Editing a nanobody against an EVE domain-containing protein

The target is an EVE domain-containing protein: MADWIYILNPHRDVLDQEPCDKEKILGLAQEDPEAEFWLSRRNRMVPGDRVWFFFTSPDAAIAAVGEVDEEPRVDPDDPDVSYLVPVTLLADATKALYRAPVGRDELGLGQVRSVQKVKPAALPVLLARAGL

The starting nanobody, numbered sequentially like the target, is: EVQLVESGGGLVQPGGSLRLSCAASGFTFTFYLMGWFRQAPGQEREFVALISRNGRNTDYSDSAKGRFTISRDNAKNTVYLQMNSLKPEDTGVYFCAAIRLTISDPEKGKESYWGQGTQVTVSS

The two are predicted to dock like this:
């Protein structure tokens, strides 16, 4: 079981045809304690892994968290053979992170890739802030 | 070709029951949450019920809770709405929806498909 940072850029990434910012994700957490969605960027995530969502500027912080709930797989309905990662939002943890986001410096983040593992030193901060 | 075809609507007296069905084809059914929405004349379409991809999690509007039950049969690519204790305010066109929430680049996602609707009339 691993913890991942997933970069969300609200100027590029959308959910339900709207910019995918921290307020959009908070809205899902408030409406449905087990909200489900798909991620379209690759890595070796497996069921049970946690995904911590880092929102780029102006937030520059983690403000949401979910869990990979099924084996990631190719989308057979997409002619570009997209890779999809099914995630269930951790609603209470996301609400806590929205109120107290975890910033870049607290995570020890340098140059970031779109999906990368959480550094071991950062995990305790994330768990404490999320109430996990 | 994506199709969502609702059936089972009709005229029923208050307190009666109806079972709506929605047969899906042309897409990978198990990738989608399935839902029911309704629209009365002159009103906006409103949420009624939603069911998760594996069928284990459901959500209902306040007006549907305790009276309506959503279910799905992934082997038959079909979603159902059992409507009991129907009231005149339940009258409207009921739409089946397939919803996939994907965080992606705006050009890549298929977010939802909608059926044409089935009329439910609850008359006193």
């Amino acid at each position: 079981m691993a913890d991942w940072i997933y970069i969300l850029n609200p100027h590029r990434d959308v959910l339900d045809q709207e910019p995918c910012d921290k307020e959009k994700i908070l809205g899902l957490a408030q409406e449905d304690p087990e909200a489900e969605f798909w991620l379209s960027r690759r890595n070796r995530m497996v069921p049970g892994d946690r995904v911590w969502f880092f929102f780029t500027s102006p937030d520059a912080a983690i403000a949401a968290v979910g869990e990979v709930d099924e084996e990631p797989r190719v989308d057979p309905d997409d002619p570009d053979v997209s890779y999809l990662v099914p995630v269930t939002l951790l609603a209470d943890a996301t609400k806590a992170l929205y109120r107290a986001p975890v910033g870049r410096d607290e995570l020890g983040l340098g140059q970031v890739r779109s999906v990368q593992k959480v550094k071991p030193a950062a995990l305790p901060v994330l768990l404490a802030r999320a109430g996990l | 070709e994506v199709q969502l075809v609702e059936s089972g609507g009709g005229l029923v007296q208050p307190g009666g029951s109806l079972r709506l069905s929605c047969a899906a084809s042309g897409f990978t059914f198990t990738f989608y949450l399935m839902g029911w929405f309704r629209q009365a004349p002159g009103q906006e379409r409103e949420f009624v019920a939603l069911i998760s991809r594996n069928g284990r999690n459901t959500d209902y509007s306040d007006s549907a809770k305790g009276r309506f039950t959503i279910s799905r049969d992934n082997a038959k690519n079909t979603v159902y709405l059992q409507m009991n204790s129907l009231k005149p305010e339940d009258t409207g066109v009921y739409f089946c929806a397939a919803i996939r929430l994907t965080i992606s680049d705006p050009e890549k996602g298929k977010e939802s498909y909608w059926g044409q609707g089935t009329q439910v009339t609850v008359s006193s």

All structures and effects on binding described here are computational predictions, not measurements.

The first variant makes the edits T28→N + S52→E in the nanobody and is predicted to impair binding. In the starting design, T28 in CDR1 hydrogen bonds to target D77, while S52 in CDR2 only grazes target E36. The variant cannot be placed reliably on the target, so its contacts are unknown. A glutamate beside E36 could cause charge repulsion, and asparagine could disturb the bonding to D77, but the two effects cannot be separated. The starting design remains the template, meaning the best design so far and the one that receives the next edits.

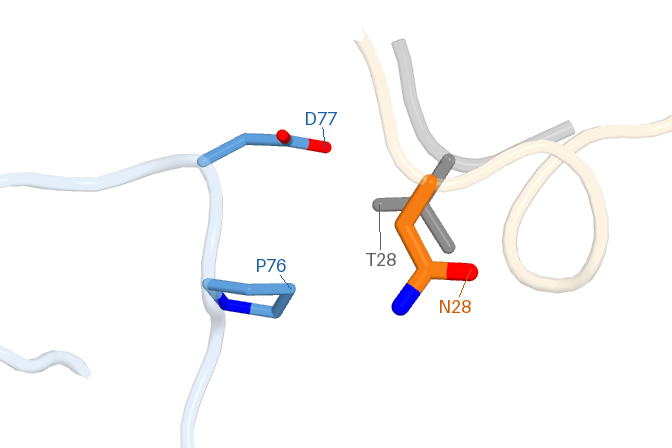
Nanobody T28→N is shown near target P76 and D77, with the old side chain in gray, the new one in orange and target residues in blue. Each close-up shows one of several predicted models, with close polar atoms joined by dashes; some don't hold up in repeat predictions, and the text doesn't count them.

L101→M + I103→Y, both in CDR3, ranks far lower. In the template, both positions form main-chain hydrogen bonds with the backbone of target W38. L101 rests against target D16 and F37, and I103 nestles among target L8, L15, C20, F37 and L39. No dependable binding mode emerges for the variant. Tyrosine may be too large and polar for that hydrophobic pocket, although the methionine could also contribute. Neither edit is kept.

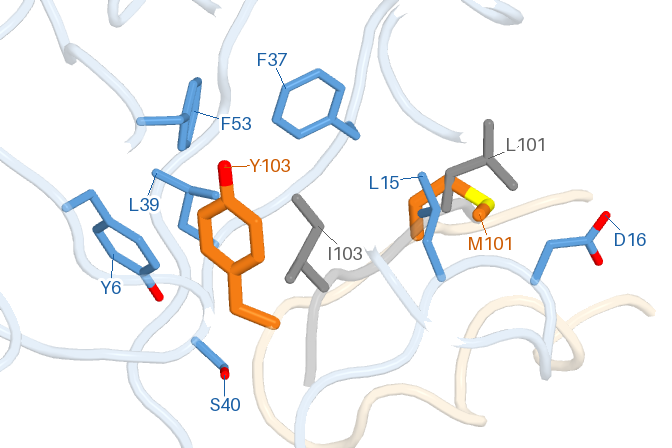
I103→Y + L101→M is laid onto the template's pose, near target L15, D16, F37 and L39.

N57→R, in CDR2, is predicted to improve binding. The asparagine hydrogen bonds to target E34, whereas the arginine lies against E34 and forms salt bridges with target D32 and E36. A long, positively charged side chain appears to suit this acidic patch, and the design gains even though nanobody I103 loses touch with target L8. This variant becomes the template.

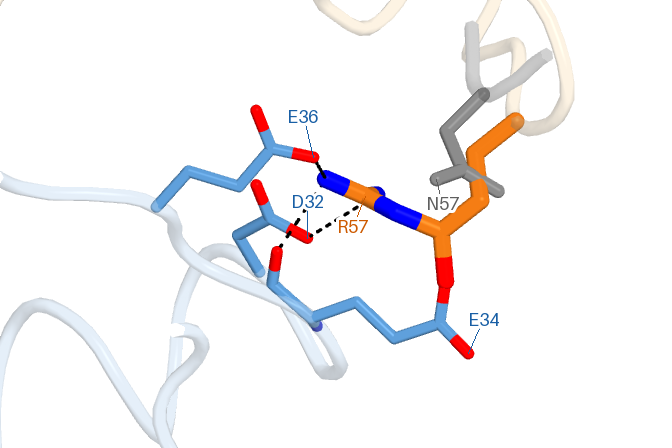
N57→R is shown with target D32, E34 and E36.

With F31→L + E107→F, predicted binding is weaker. F31 in CDR1 fits against target W38, R73, D75, P76 and L84, and its backbone hydrogen bonds to W38. Leucine keeps R73, P76 and L84 but gives up W38 and D75, and nanobody L101 also loses contact with target L15. In CDR3, E107 only skims the target, and its replacement finds no consistent partner. That makes position 31 the likelier cause, though the pair does not prove it. The template is unchanged.

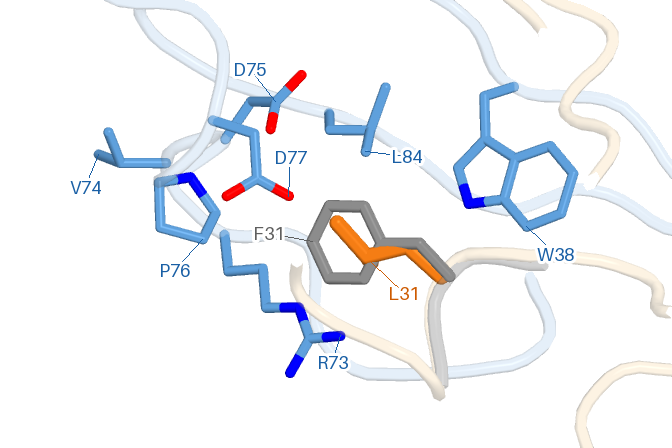
F31→L is shown among target W38, R73, D75, P76 and L84.

F31→V alone underperforms in silico. Valine preserves the backbone hydrogen bond to target W38 and still touches W38 and L84, but it no longer reaches R73, D75 or P76. The contact between nanobody L101 and target L15 disappears again. The phenyl ring seems to span the gap between W38 and the neighboring target loop in a way that a short, branched side chain cannot, and F31 stays.

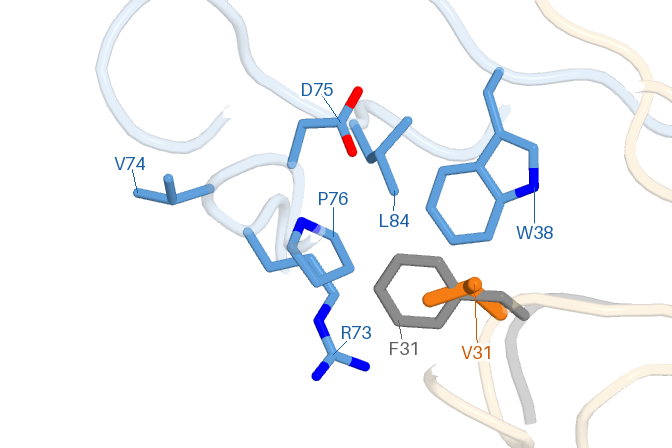
F31→V is shown with target W38, R73, D75, P76 and L84.

R53→W, in CDR2, leaves predicted binding about the same. Arginine forms salt bridges with target E36 and D69 and leans on W38. Tryptophan trades those bridges for a hydrogen bond to E36 and broader packing across target W38, E70 and P86. The added surface contact plausibly offsets the lost charge pairing, so quite different chemistries can come out even. With no clear gain, the template keeps R53.

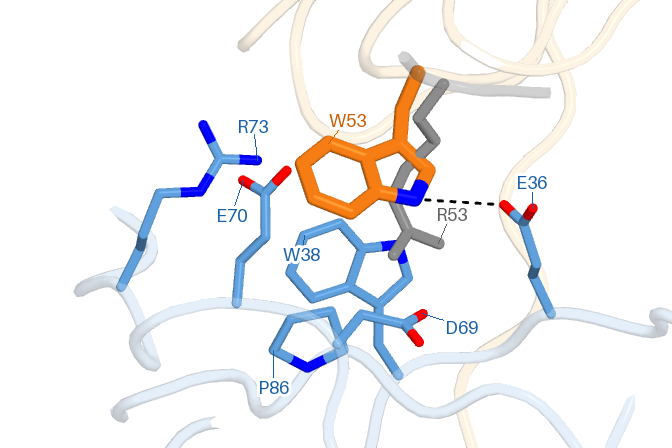
R53→W is shown with target E36, W38, D69, E70 and P86.

R57→Y + S104→W is predicted to impair binding severely. The first edit removes the positive charge that pairs with target D32 and E36. The second puts a bulky ring system where the CDR3 backbone hydrogen bonds to the backbone of target V14. Lost attraction, crowding or both could be responsible, but the variant's placement is too uncertain to tell. Both edits are dropped.

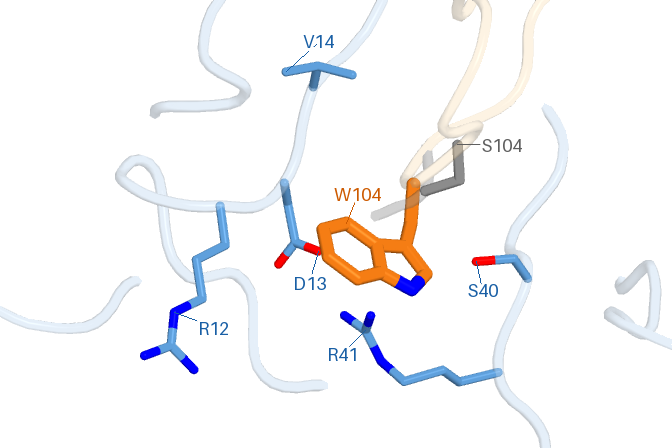
S104→W is shown near target R12, D13, V14, S40 and R41.

F31→L + T102→G ranks far below the template, which stays as it is. Both original residues touch target W38, and the variant has no trustworthy modelled pose. Glycine removes the side chain at CDR3 position 102 and may loosen the stretch that pairs with the target's backbone. The earlier variant containing L31 lost less, which suggests that glycine adds to the damage, although it is not tested alone.

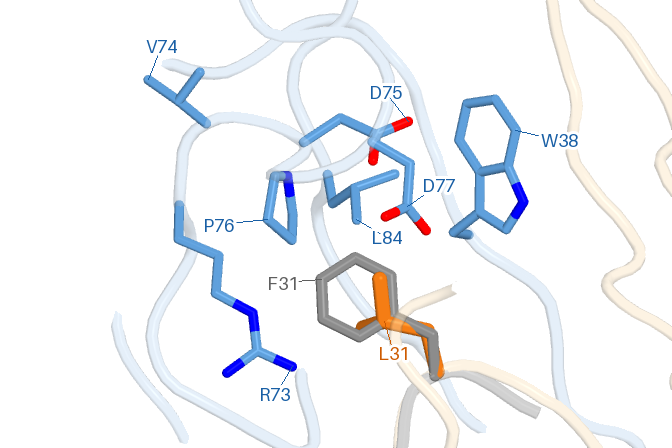
F31→L is shown beside target W38, L84 and the loop from R73 to D77.

For F31→R + L33→W + D105→Y, predicted binding is much weaker. These edits replace the ring lying against target W38 and P76, enlarge a CDR1 residue that touches target E36, and remove a CDR3 acid that rests against target R12. Any of them might disrupt the fit, and without a reliable arrangement of the complex, contacts cannot say which does. None is carried forward.

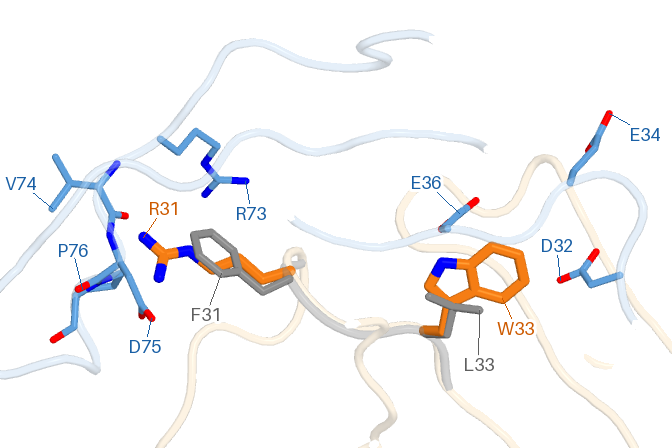
F31→R + L33→W is laid onto the template's pose, near target E34, E36, R73, D75 and P76.

T30→S + R53→W + T102→I outperforms the template in silico. In CDR1, S30 retains threonine's hydrogen bond to target R73 and adds one through its backbone, while its neighbor F31 picks up target V74. W53 again exchanges salt bridges for packing across target W38, E70 and P86. I102 keeps the contact with W38 and extends to target L84, as suits a larger, nonpolar side chain. Because R53→W alone made little difference, the gain probably involves S30, I102 or the way the edits combine. All three enter the template.

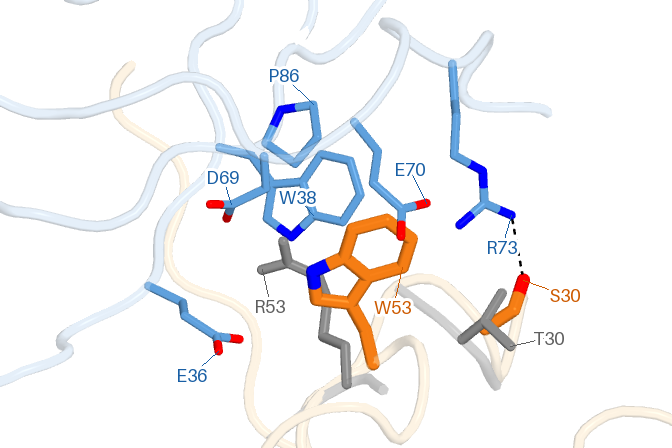
R53→W + T30→S is shown with target E36, W38, E70, R73 and P86.

S52→Y + W53→I ranks much lower and is set aside. Isoleucine still touches target W38 but loses E70 and P86. Tyrosine, despite its size, makes only glancing contact with target D32 and E36, and nanobody D105 separates from target R12. The pair seems to remove useful surface at position 53 while adding unproductive bulk at 52, though the share of each is unknown.

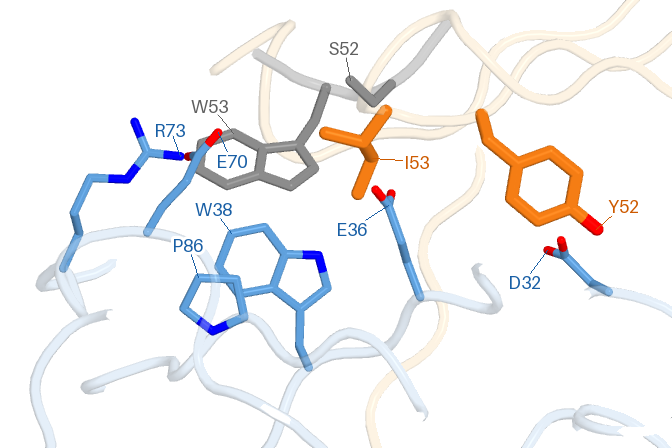
W53→I + S52→Y is shown with target D32, E36, W38, E70 and P86.

With T28→S + R100→F, predicted binding is stronger. In CDR3, R100 lies against target W38 and forms a salt bridge with D75. Phenylalanine gives up that bridge but contacts both W38 and L84, and nanobody K110 now pairs with target D75 and D77. There are losses too: S28 stays against target P76 but no longer hydrogen bonds to D77, F31 loses target V74 and D75, and D105 loses target R12. One reading is that F100 fills out the hydrophobic cluster while K110 takes over the charge pairing, but neither edit is isolated. This variant is the new template.

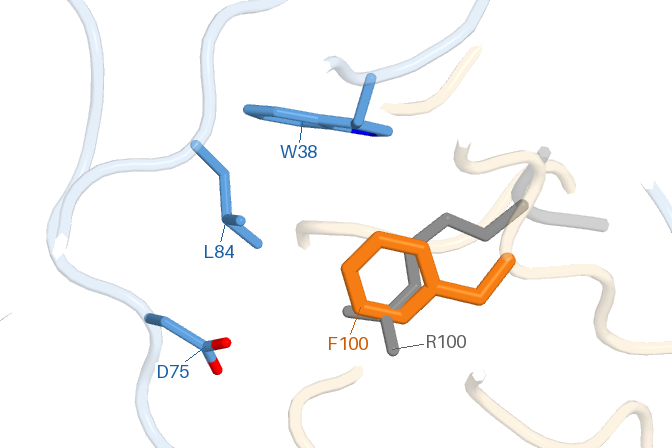
R100→F is shown with target W38, D75 and L84.

S30→Y + F31→M + I102→M is predicted to impair binding. Y30 leans on target R73 without serine's hydrogen bonds, and M31 keeps target W38, P76 and L84 but loses R73. M102 touches the same residues as isoleucine. A looser hold on R73 is a plausible cause, and new contacts from nanobody I103 to target L8 and from P106 to target V14 apparently do not make up for it. The template stands.

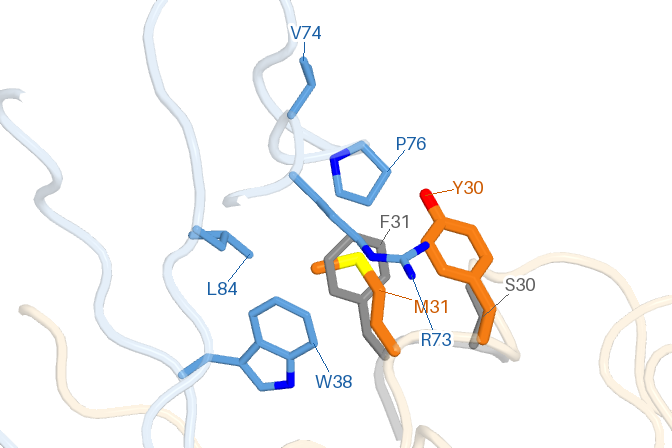
F31→M + S30→Y is shown with target W38, R73, V74, P76 and L84.

R57→H + F100→V underperforms by a wide margin in silico. In this template, R57 forms salt bridges with target D32, E34 and E36. Histidine, shorter and mostly uncharged, touches and hydrogen bonds to D32 and E34 but makes no salt bridge. Valine at 100 scarcely reaches target W38 and loses L84. Both a charged and a hydrophobic anchor appear to be eroded, and neither edit is retained.

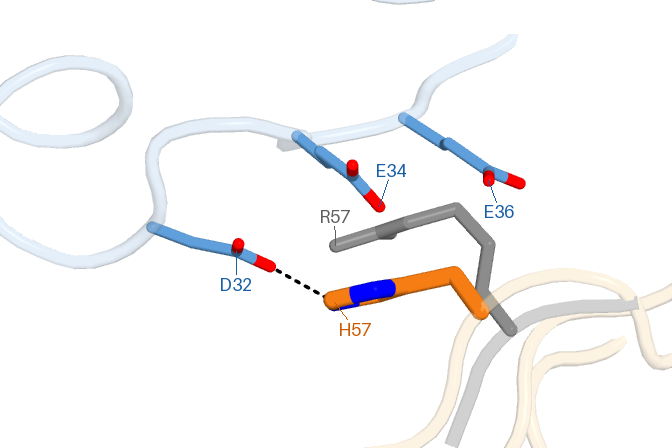
R57→H is shown with target D32, E34 and E36.

K110→R, in CDR3, ranks lower. Lysine pairs with both target D75 and D77, whereas arginine pairs only with D75. Elsewhere, nanobody S28 gains a hydrogen bond to target D77, F31 regains target D75, and K108 forms a salt bridge with target D78, so the contacts do not fully explain the decline. Lysine may simply fit better between the two acids, and the template keeps it.

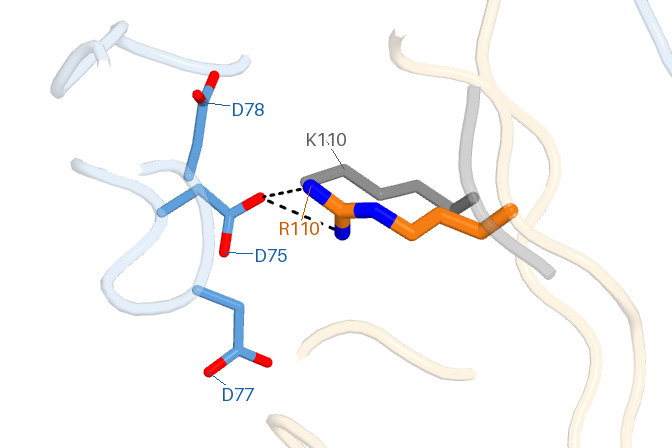
K110→R is shown with target D75, D77 and D78.

The best design overall carries T28→S + T30→S + R53→W + N57→R + R100→F + T102→I. It ranks far higher than the starting nanobody, and its interface is predicted with confidence.

Its sequence is: EVQLVESGGGLVQPGGSLRLSCAASGFSFSFYLMGWFRQAPGQEREFVALISWNGRRTDYSDSAKGRFTISRDNAKNTVYLQMNSLKPEDTGVYFCAAIFLIISDPEKGKESYWGQGTQVTVSS

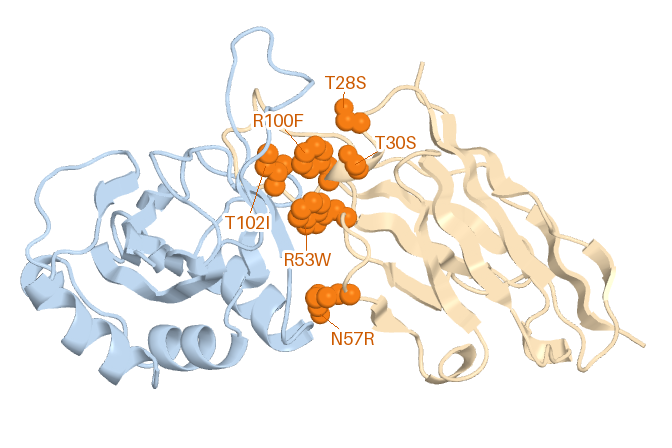
The whole final complex is shown with the target in pale blue, the nanobody in pale orange and the side chains that differ from the start as orange spheres.

Against this target, the predictions favor a binder that surrounds target W38 and nearby L84 with aromatic and hydrophobic side chains. Nanobody F31, F100 and I102 touch both, and W53 extends the cover from W38 to target E70 and P86, although arginine does about as well there in a direct comparison. In CDR3, L101, I103 and S104 pair with the target's backbone at W38, S40 and V14, while the aliphatic side chains of L101 and I103 settle against target L15 and F37.

Around that core, the predictions favor positive charges facing the target's acids: arginine at 57 for D32, E34 and E36, and lysine at 110 for D75 and D77. The unedited nanobody residues N54 and R56 engage target E70, and a small polar serine at 30 hydrogen bonds to target R73. The most direct warnings are against valine at 31 and arginine at 110. Combined edits also argue, less specifically, against shrinking positions 53, 100 or 102, removing the charge at 57, placing an acid at 52, or adding bulky rings at 30, 33, 52, 103 or 104.